The site on this fungal HMA domain-containing protein posed a mixed chemical problem. A helix rich in lysine and arginine led through a loop into a strand, so an antibody Fv had to accommodate charged side chains, nonpolar surface and exposed backbone side by side. All structures and effects described here came from a structure prediction model, and real binding may differ.

Target: MSEQPSQFKFEVAMSCSGCSGAVERALKKQEGVTNVEISLESQTVLVSAIAPATFEVVKEKIAKTGKEIKKSEIVDQVA

Starting Fv: VH: QVQLQESGPGLVKPSQTLSLTCTVSGYSSSSLVFINWIRQHPGKGLEWIGYINYSGNTLYNPSLKSRVTISRDTSKNQFSLKLSSVTAADTAVYYCARDEFNDFYWGQGTLVTVSS VL: DVVMTQSPLSLPVTLGQPASISCRSSQSDEDFGHDEFLEWFQQRPGQSPRLLIYGAYNRASGVPDRFSGSGSGTDFTLKISRVEAEDVGVYYCYQEGEYSSTFGQGTKLEIK

Backbone model:
């Protein structure tokens, strides 16, 4: 889908706002990421992205923060 | 294009709280937004004060952390800086800046003088 | 805390000649992906700063190709291949970190 964002959902081990801040700062540096929503309560990171930010690219960017990814999935639509 | 404009009092008395507002306009972007406050003392270099992101998470320069509060009001596209207990050493041009993946948009800057 | 040390602090250059500015971080055990979080800014006299280089190596939009960034780890360099009169100003390196962000002291480039 040309210009419509894909959504990727990650469950990430984040115990504090510093941890979620690190994830968000890293995703800021990934071309194609258009939105990030983080919940510390549910430990979820929801990423909206367009090319070149594919699922695997975004997943690797989060992994490089050193925070453990417990689950990951592609959400096939943008609301 | 993205435009940032700092506003607030140009003169603040020692021991008071410096309070500035950054109004962001002109660009409808993603929610992945980092608004930074940065200052420049007269004839000196740049000093990062802190940022706030769209989620409301803040990060502050450790040397200023006890005196700094950065906040946002997304309904007005405004971000504020408060710096408490000011002294003459806080006299500087204060900038707000919007940080994005491949660009960094700066306001014009506003001079705040702390004078006893 | 991270300290960013620039060298030189004053850089007089003959027009048309190359210029090189170094930036060194005091921190070796710190933030993820140092080069991704290393930027260079230019501040021309009387103006707000502008971004020159992001992610250590990448020119920002509208930046001439005579500007380039290099380095890794704790040592980074900004180069201007042929200095022009419009390049007069102060150049800052900037490191984003997990716990704070830090500017170098600045390097004042002047035409001699």
């Amino acid at each position: 889908m040309s210009e419509q964002p894909s959504q990727f959902k990650f469950e990430v081990a984040m115990s504090c706002s510093g941890c979620s801040g690190a994830v968000e700062r890293a995703l800021k540096k990934q071309e194609g990421v258009t939105n990030v929503e983080i919940s510390l309560e549910s430990q979820t990171v929801l990423v909206s992205a367009i090319a070149p930010a594919t699922f695997e690219v975004v997943k690797e960017k989060i992994a490089k923060t050193g925070k453990e990814i417990k689950k990951s999935e592609i959400v096939d639509q943008v609301a | 294009q993205v435009q940032l404009q700092e506003s607030g009092p140009g003169l603040v008395k020692p021991s008071q709280t410096l309070s500035l507002t950054c109004t962001v306009s002109g660009y409808s972007s993603s929610s992945l937004v980092f608004i930074n406050w940065i200052r420049q003392h007269p004839g000196k270099g740049l000093e990062w004060i802190g940022y706030i992101n769209y989620s409301g998470n803040t990060l502050y320069n450790p040397s200023l952390k006890s005196r700094v509060t950065i906040s946002r009001d997304t309904s007005k596209n405004q971000f504020s800086l408060k710096l408490s207990s000011v002294t003459a050493a806080d006299t500087a041009v204060y900038y707000c800046a919007r940080d994005e993946f491949n660009d960094f948009y700066w306001g014009q800057g506003t001079l705040v003088t702390v004078s006893s | 805390d991270v300290v960013m040390t620039q060298s030189p602090l004053s850089l007089p250059v003959t027009l048309g000649q190359p210029a090189s500015i170094s930036c060194r971080s005091s921190q070796s055990d710190e933030d993820f992906g140092h080069d991704e979080f290393l930027e260079w800014f230019q501040q021309r006299p009387g103006q707000s700063p502008r971004l020159l280089i992001y992610g250590a190596y990448n020119r920002a939009s509208g930046v001439p190709d005579r500007f380039s960034g290099s380095g890794s780890g704790t040592d980074f360099t900004l180069k201007i291949s042929r200095v022009e009169a419009e390049d007069v100003g102060v150049y800052y390196c900037y490191q984003e970190g997990e716990y704070s962000s830090t500017f170098g002291q600045g390097t004042k480039l002047e035409i001699k």

Numbering is sequential along each chain. Antibody residues are marked VH or VL, and unmarked residues belong to the target. At the start, VH CDR-H1 lay against the helix and the T34–V36 strand, while acidic residues from both chains paired with R25, K28, K29, K61 and K67. Each variant was made from, and compared with, the best design so far, the incumbent.

## Variant 1: VH L32Y + F101A

VH L32, in CDR-H1, touched E24, K28, V33 and V36, while VH F101, in CDR-H3, covered K29, Q30 and E31. The pair was expected to leave affinity about the same and was not kept. The tyrosine lay further along the strand, adding T34 and N35, and the alanine reached only K29. Either the changes offset each other or neither mattered much.

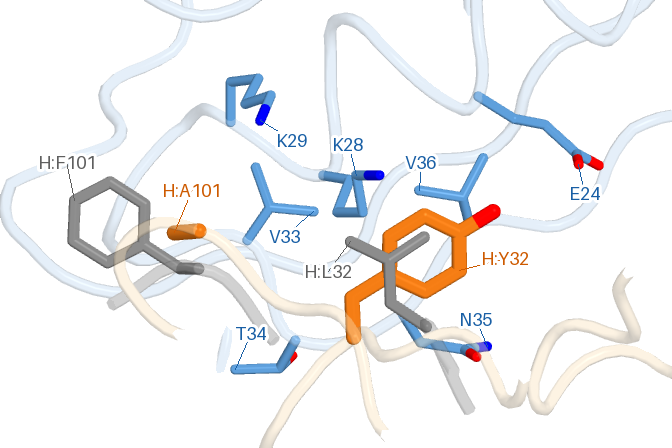
VH L32Y + F101A near target K28, K29 and V33–V36, with old side chains gray, new ones orange and target residues blue. These views use one predicted model apiece and draw its polar contacts as dashes; only those that persist from model to model count as bonds in the text.

## Variant 2: VL F37W

VL F37, in CDR-L1, rested against R25 and K29 on the helix. Tryptophan was predicted to make little difference to binding, so the incumbent stayed. The larger ring kept both neighbours and added A26. Phenylalanine probably already covered the useful surface of those long side chains.

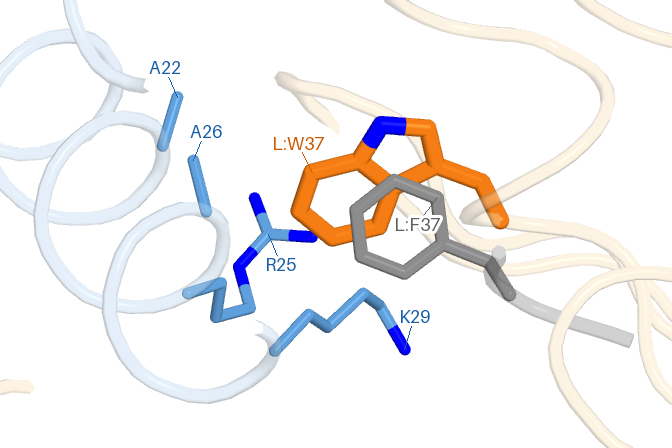
VL F37W beside target A22, R25, A26 and K29.

## Variant 3: VH S31I + N53K

VH S31 hydrogen-bonded to the T34 backbone and to N35, and VH N53, in CDR-H2, to E24. These edits were predicted to weaken binding greatly and were dropped. The model could not place the complex reliably, leaving no new contacts to interpret. A branched side chain may have crowded the strand, or lysine may have been unwelcome near the basic helix.

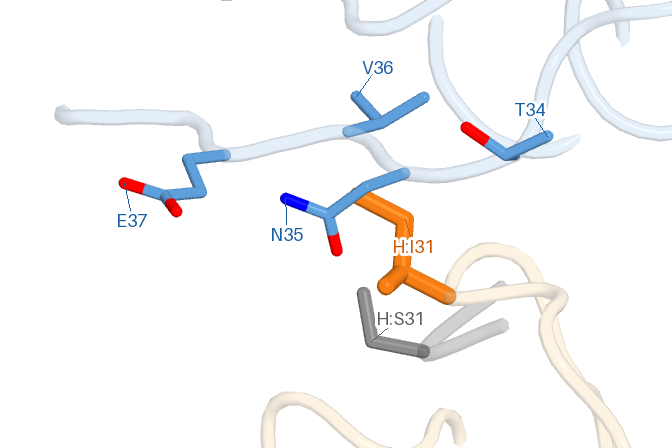
VH S31I, laid onto the earlier design's pose, near target T34–E37.

## Variant 4: VH S30R

VH S30, in CDR-H1, touched T34. Arginine here was expected to enhance affinity, and this variant became the incumbent. The pose shifted, with VH R30 lying against I50. VH L32 gained a backbone hydrogen bond with V33 and VL E96 one with R25, although VH S31 lost its bond to N35. The arginine formed no salt bridge, so the benefit probably came from its reach and the reseated loop.

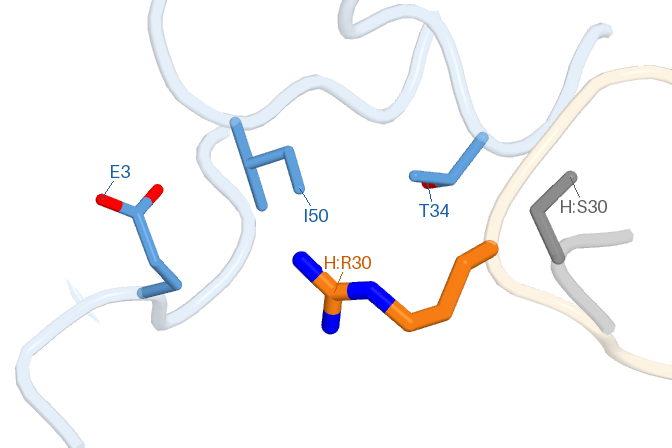
VH S30R near target E3, T34 and I50, with the old binder laid onto the new pose.

## Variant 5: VH L32Y + F34Y

VH L32 now nestled among L27, K28, V33, N35 and V36, and VH F34, also in CDR-H1, touched E24 and K28. The model predicted weaker binding for the double tyrosine, which was set aside. Both hydroxyls bonded to E24, but position VH 32 lost L27 and K28. The added polar contacts apparently did not repay the altered packing.

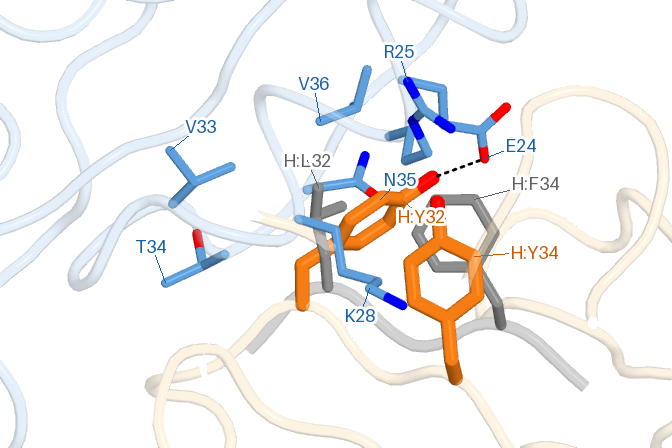
VH L32Y + F34Y with target E24, R25, K28 and V33–V36.

## Variant 6: VH F34Y + VL E98D

VH F34 lay against E24 and K28, while VL E98, in CDR-L3, touched A22. This combination was expected to reduce affinity and was not kept. The tyrosine again bonded to E24, the shorter acid formed a salt bridge with R25, and VH Y54 bonded to the V36 backbone. These favorable-looking contacts did not explain the decline.

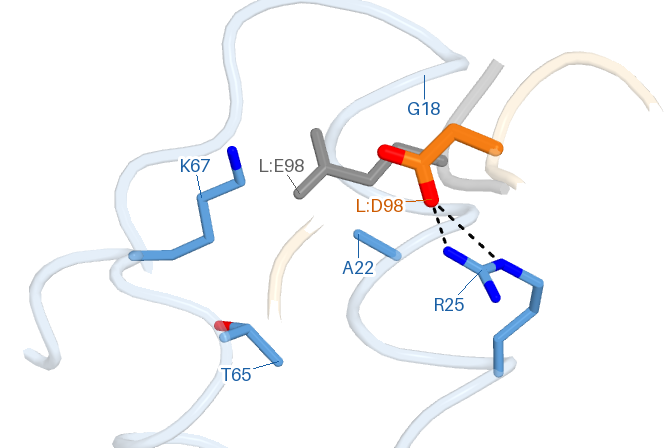
VL E98D near target A22, R25 and K67.

## Variant 7: VH L32Y + F101A

The first pair returned, now alongside VH R30. VH L32 sat between L27 and the strand, and VH F101 still covered K29–E31. Predicted binding was essentially unchanged, and the incumbent held. The tyrosine lost L27 but bonded to E24 and kept the V33 backbone bond, while the alanine made a backbone bond with K28. The CDR-H3 ring seemed dispensable, at least in this pairing.

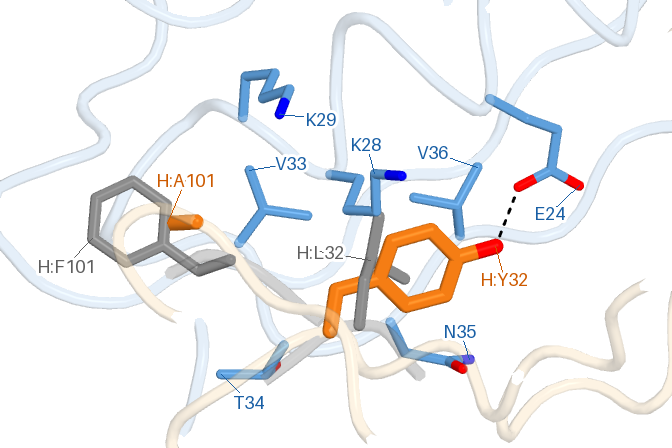
VH L32Y + F101A with target E24, K28, K29 and V33–V36.

## Variant 8: VH F34Y

Here the only edit added a hydroxyl to VH F34, the ring touching E24 and K28. It was predicted to weaken binding and was not adopted. The bond to E24 formed, but VH L32 lost L27, VL E36 lost K29, and VL E96 lost its backbone bond to R25. In this background, accommodating the hydroxyl may have disturbed its surroundings. It could also account for the declines in variants 5 and 6.

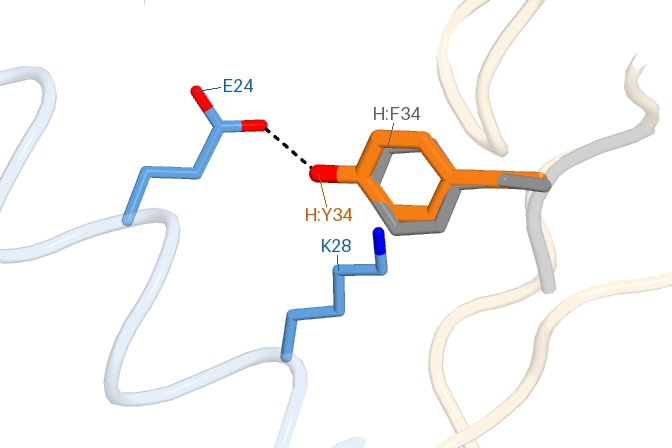
VH F34Y with target E24 and K28, the old binder laid onto the new pose.

## Variant 9: VL F37D + E96W

VL F37 covered R25, A26 and K29, while VL E96, in CDR-L3, formed salt bridges with K28 and K29. A large loss of affinity was expected, and the variant was discarded. No dependable pose emerged. Net charge was preserved, which suggested that the placement of the acid and the ring mattered, though their separate effects were unknown.

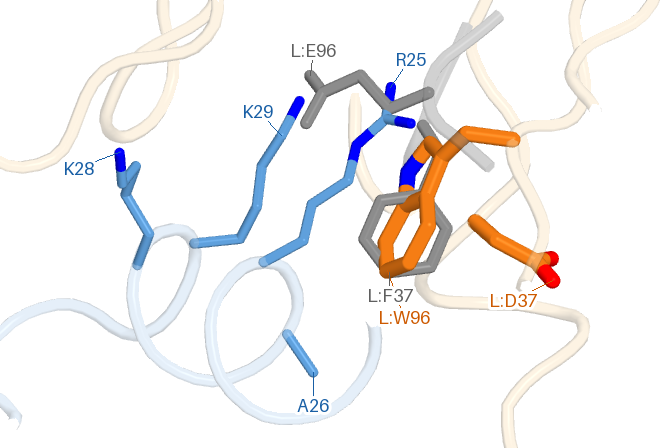
VL F37D + E96W with target R25, A26, K28 and K29.

## Variant 10: VH D99W + VL E36W

VH D99, in CDR-H3, paired with K28. VL E36, in CDR-L1, paired with K61 and touched K29. The tryptophans were predicted to weaken binding sharply and went no further. They rested against K29 and K64 respectively, both salt bridges vanished, and VH L32 lost L27, V36 and its V33 backbone bond. Rings against lysine were probably poor substitutes for charge pairing here.

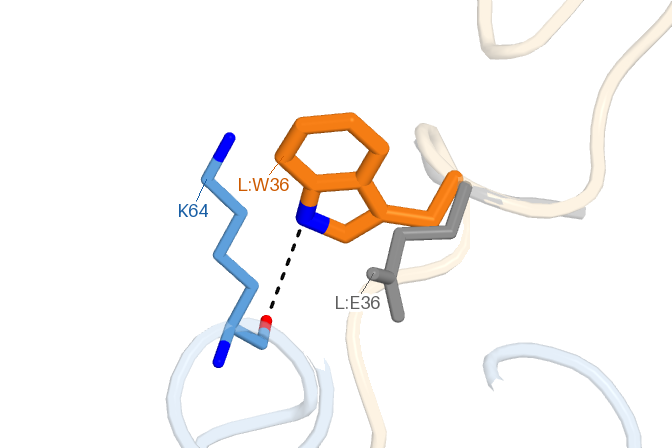
VL E36W near target K64, with the old binder laid onto the new pose.

## Variant 11: VH E100D + F101I

In CDR-H3, VH E100 only grazed K28, and VH F101 lay across K29–E31. Expected affinity fell steeply, so neither edit was retained. The aspartate had no lasting target contact, while isoleucine touched the same residues as the ring had. The contacts did not explain so large a loss, though a shorter acid beside a β-branched residue might have strained the loop.

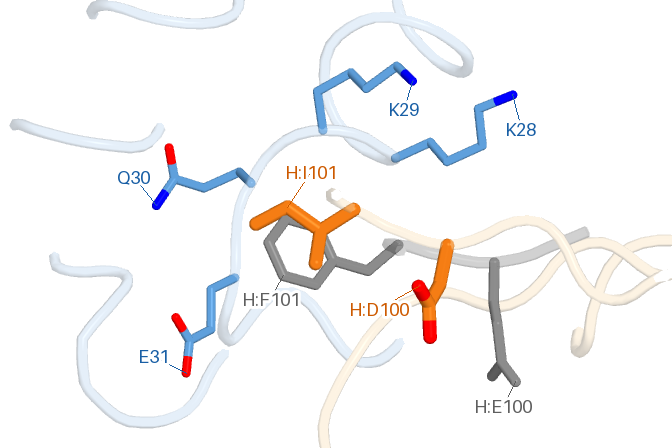
VH E100D + F101I near target K28–E31.

## Variant 12: VH D99E + VL E96V

VH D99 and VL E96 both paired with K28, and the latter also with K29. Binding was predicted to be much weaker, and the incumbent remained. The pose shifted: the longer acid paired with R25 instead, the valine also settled against R25, and VH L32 lost its V33 backbone bond. Removing these partners from K28 and K29 probably released the helix from its seat.

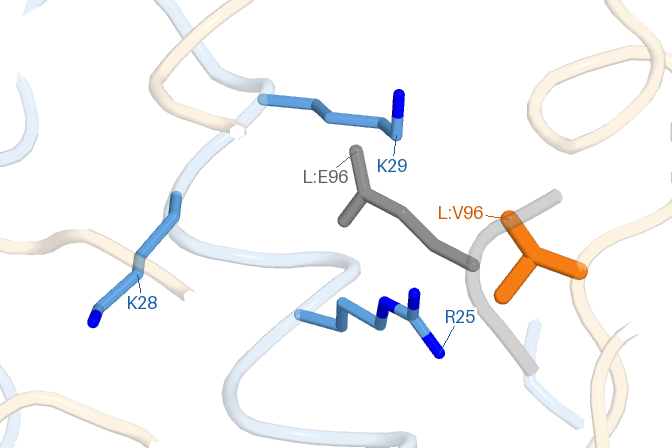
VL E96V with target R25, K28 and K29.

## Variant 13: VH S31G + F101A

VH S31 by now only brushed V33 and T34, while VH F101 covered K29–E31. The smaller residues were expected to enhance affinity, and both entered the new incumbent. Glycine made the same faint contacts, alanine touched only E31, and VH R30 gained a salt bridge with E31. Removing the ring may have opened access to that acid, or glycine may have let CDR-H1 adjust. Neither edit was tested alone.

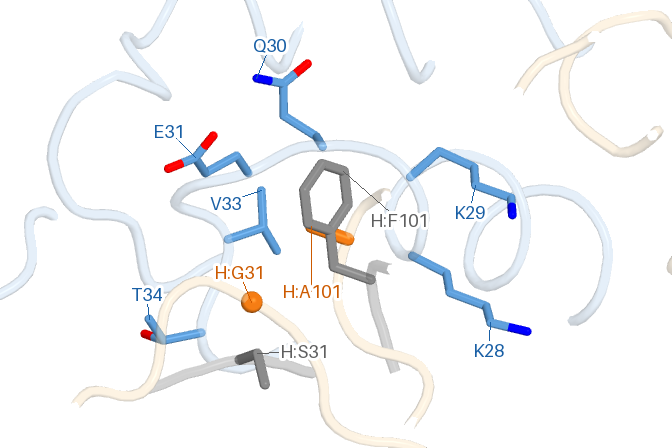
VH S31G + F101A near target K28–E31, V33 and T34.

## Variant 14: VH L32V + VL E96Q

VH L32 touched L27 and V33–V36, with a backbone bond to V33, and VL E96 paired with K28 and K29. Though conservative, these edits were predicted to weaken binding greatly and were dropped. In a shifted pose, valine lost L27 and most of the strand, glutamine lay against R25, and VH R30 lost E31 and its backbone bond to G32. Glutamine resembles glutamate without the charge, which pointed to the salt bridges, but valine's shorter reach could equally have been responsible.

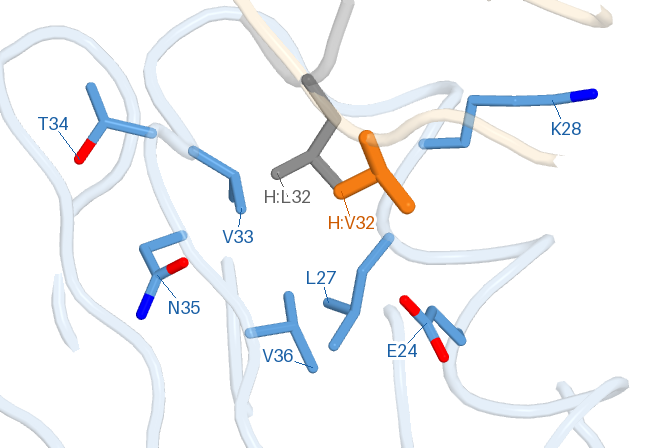
VH L32V with target E24, L27, K28 and V33–V36.

## Variant 15: VH F34Y + VL F32K

VH F34 now touched only K28, and VL F32, in CDR-L1, had no persistent target contact. Together the edits were predicted to strengthen binding, making this the incumbent. The tyrosine bonded to E24 as VH Y54 gave up its own bond there, and the lysine found no steady partner. Since VH F34Y alone had lowered predicted affinity earlier, either the new background suited it better or the lysine helped indirectly. The contacts did not settle which.

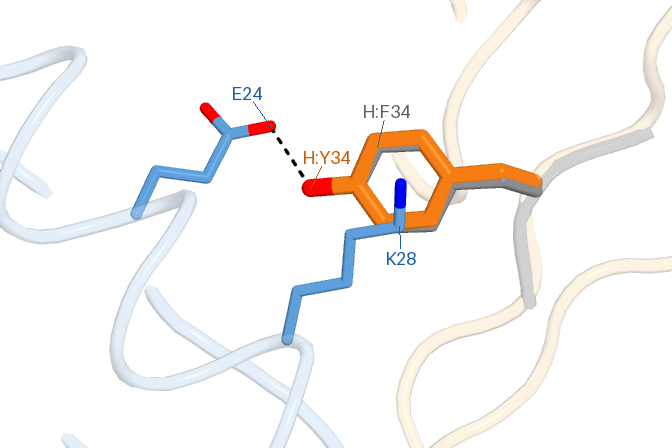
VH F34Y beside target E24 and K28.

## Variant 16: VH L32Y + VL D31Y

VH L32 still spanned L27 and the strand, whereas VL D31, in CDR-L1, no longer held any steady contact. The pair was expected to reduce affinity severely and was not kept. VH Y32 bonded to the V36 backbone but lost L27, VH Y54 lost E24 and V36, and VL Y31 rested against R25. VH L32Y had been tolerated in variants 1 and 7, so it may have competed with VH Y54 only in this setting. Losing an acid near the basic helix may also have contributed.

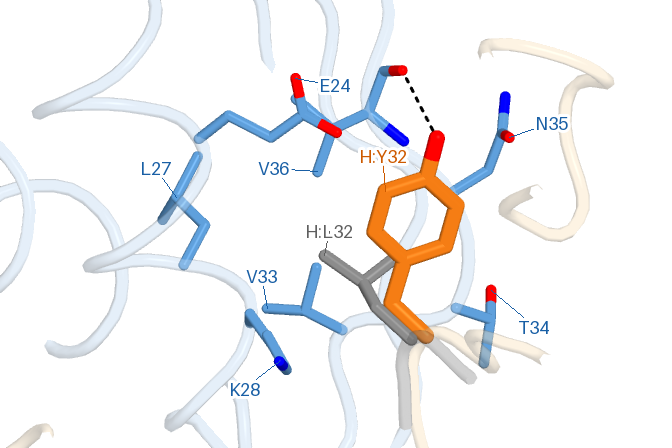
VH L32Y with target E24, L27, K28 and V33–V36.

## The final design and the target's preferences

Variant 15 was the best overall, carrying VH S30R + S31G + F34Y + F101A and VL F32K. Its interface was modelled with confidence, and it was predicted to bind far more strongly than the starting Fv.

Final Fv: VH: QVQLQESGPGLVKPSQTLSLTCTVSGYSSRGLVYINWIRQHPGKGLEWIGYINYSGNTLYNPSLKSRVTISRDTSKNQFSLKLSSVTAADTAVYYCARDEANDFYWGQGTLVTVSS VL: DVVMTQSPLSLPVTLGQPASISCRSSQSDEDKGHDEFLEWFQQRPGQSPRLLIYGAYNRASGVPDRFSGSGSGTDFTLKISRVEAEDVGVYYCYQEGEYSSTFGQGTKLEIK

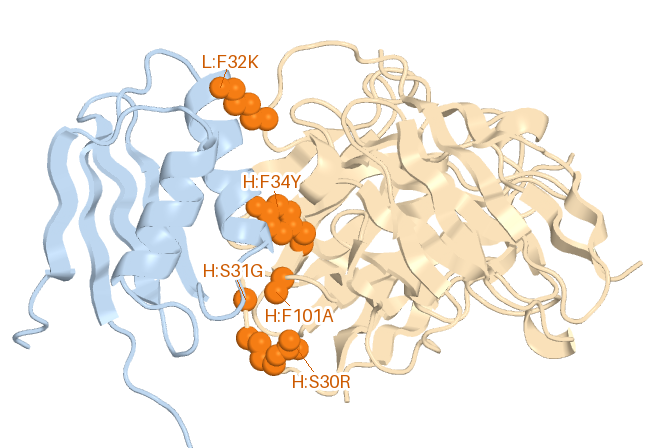
The final complex, with the target pale blue, the binder pale orange and side chains that differ from the start as orange spheres.

On the basic helix, the predictions favored precisely placed acids: VH D99 for K28, VL E96 for K28 and K29, VL E39 for K29, and VL E36 for nearby K61. An aromatic ring at VL 37 covered R25 and K29, with no advantage from enlarging it.

Along the loop and strand, they favored arginine at VH 30, which ultimately paired with E31, and leucine at VH 32, which reached L27 while bonding to the V33 backbone. Small residues at VH 31 and VH 101 worked as a pair. E24 took hydrogen bonds from neutral donors, VH N53 and VH Y34, although the tyrosine was favored only in the final combination.

The predictions argued against removing or relocating the acids facing K28 and K29. Every such variant had much weaker predicted binding, although each carried two edits. They also cautioned against judging an edit by an added hydrogen bond or salt bridge, since several variants gained one and still lost predicted affinity.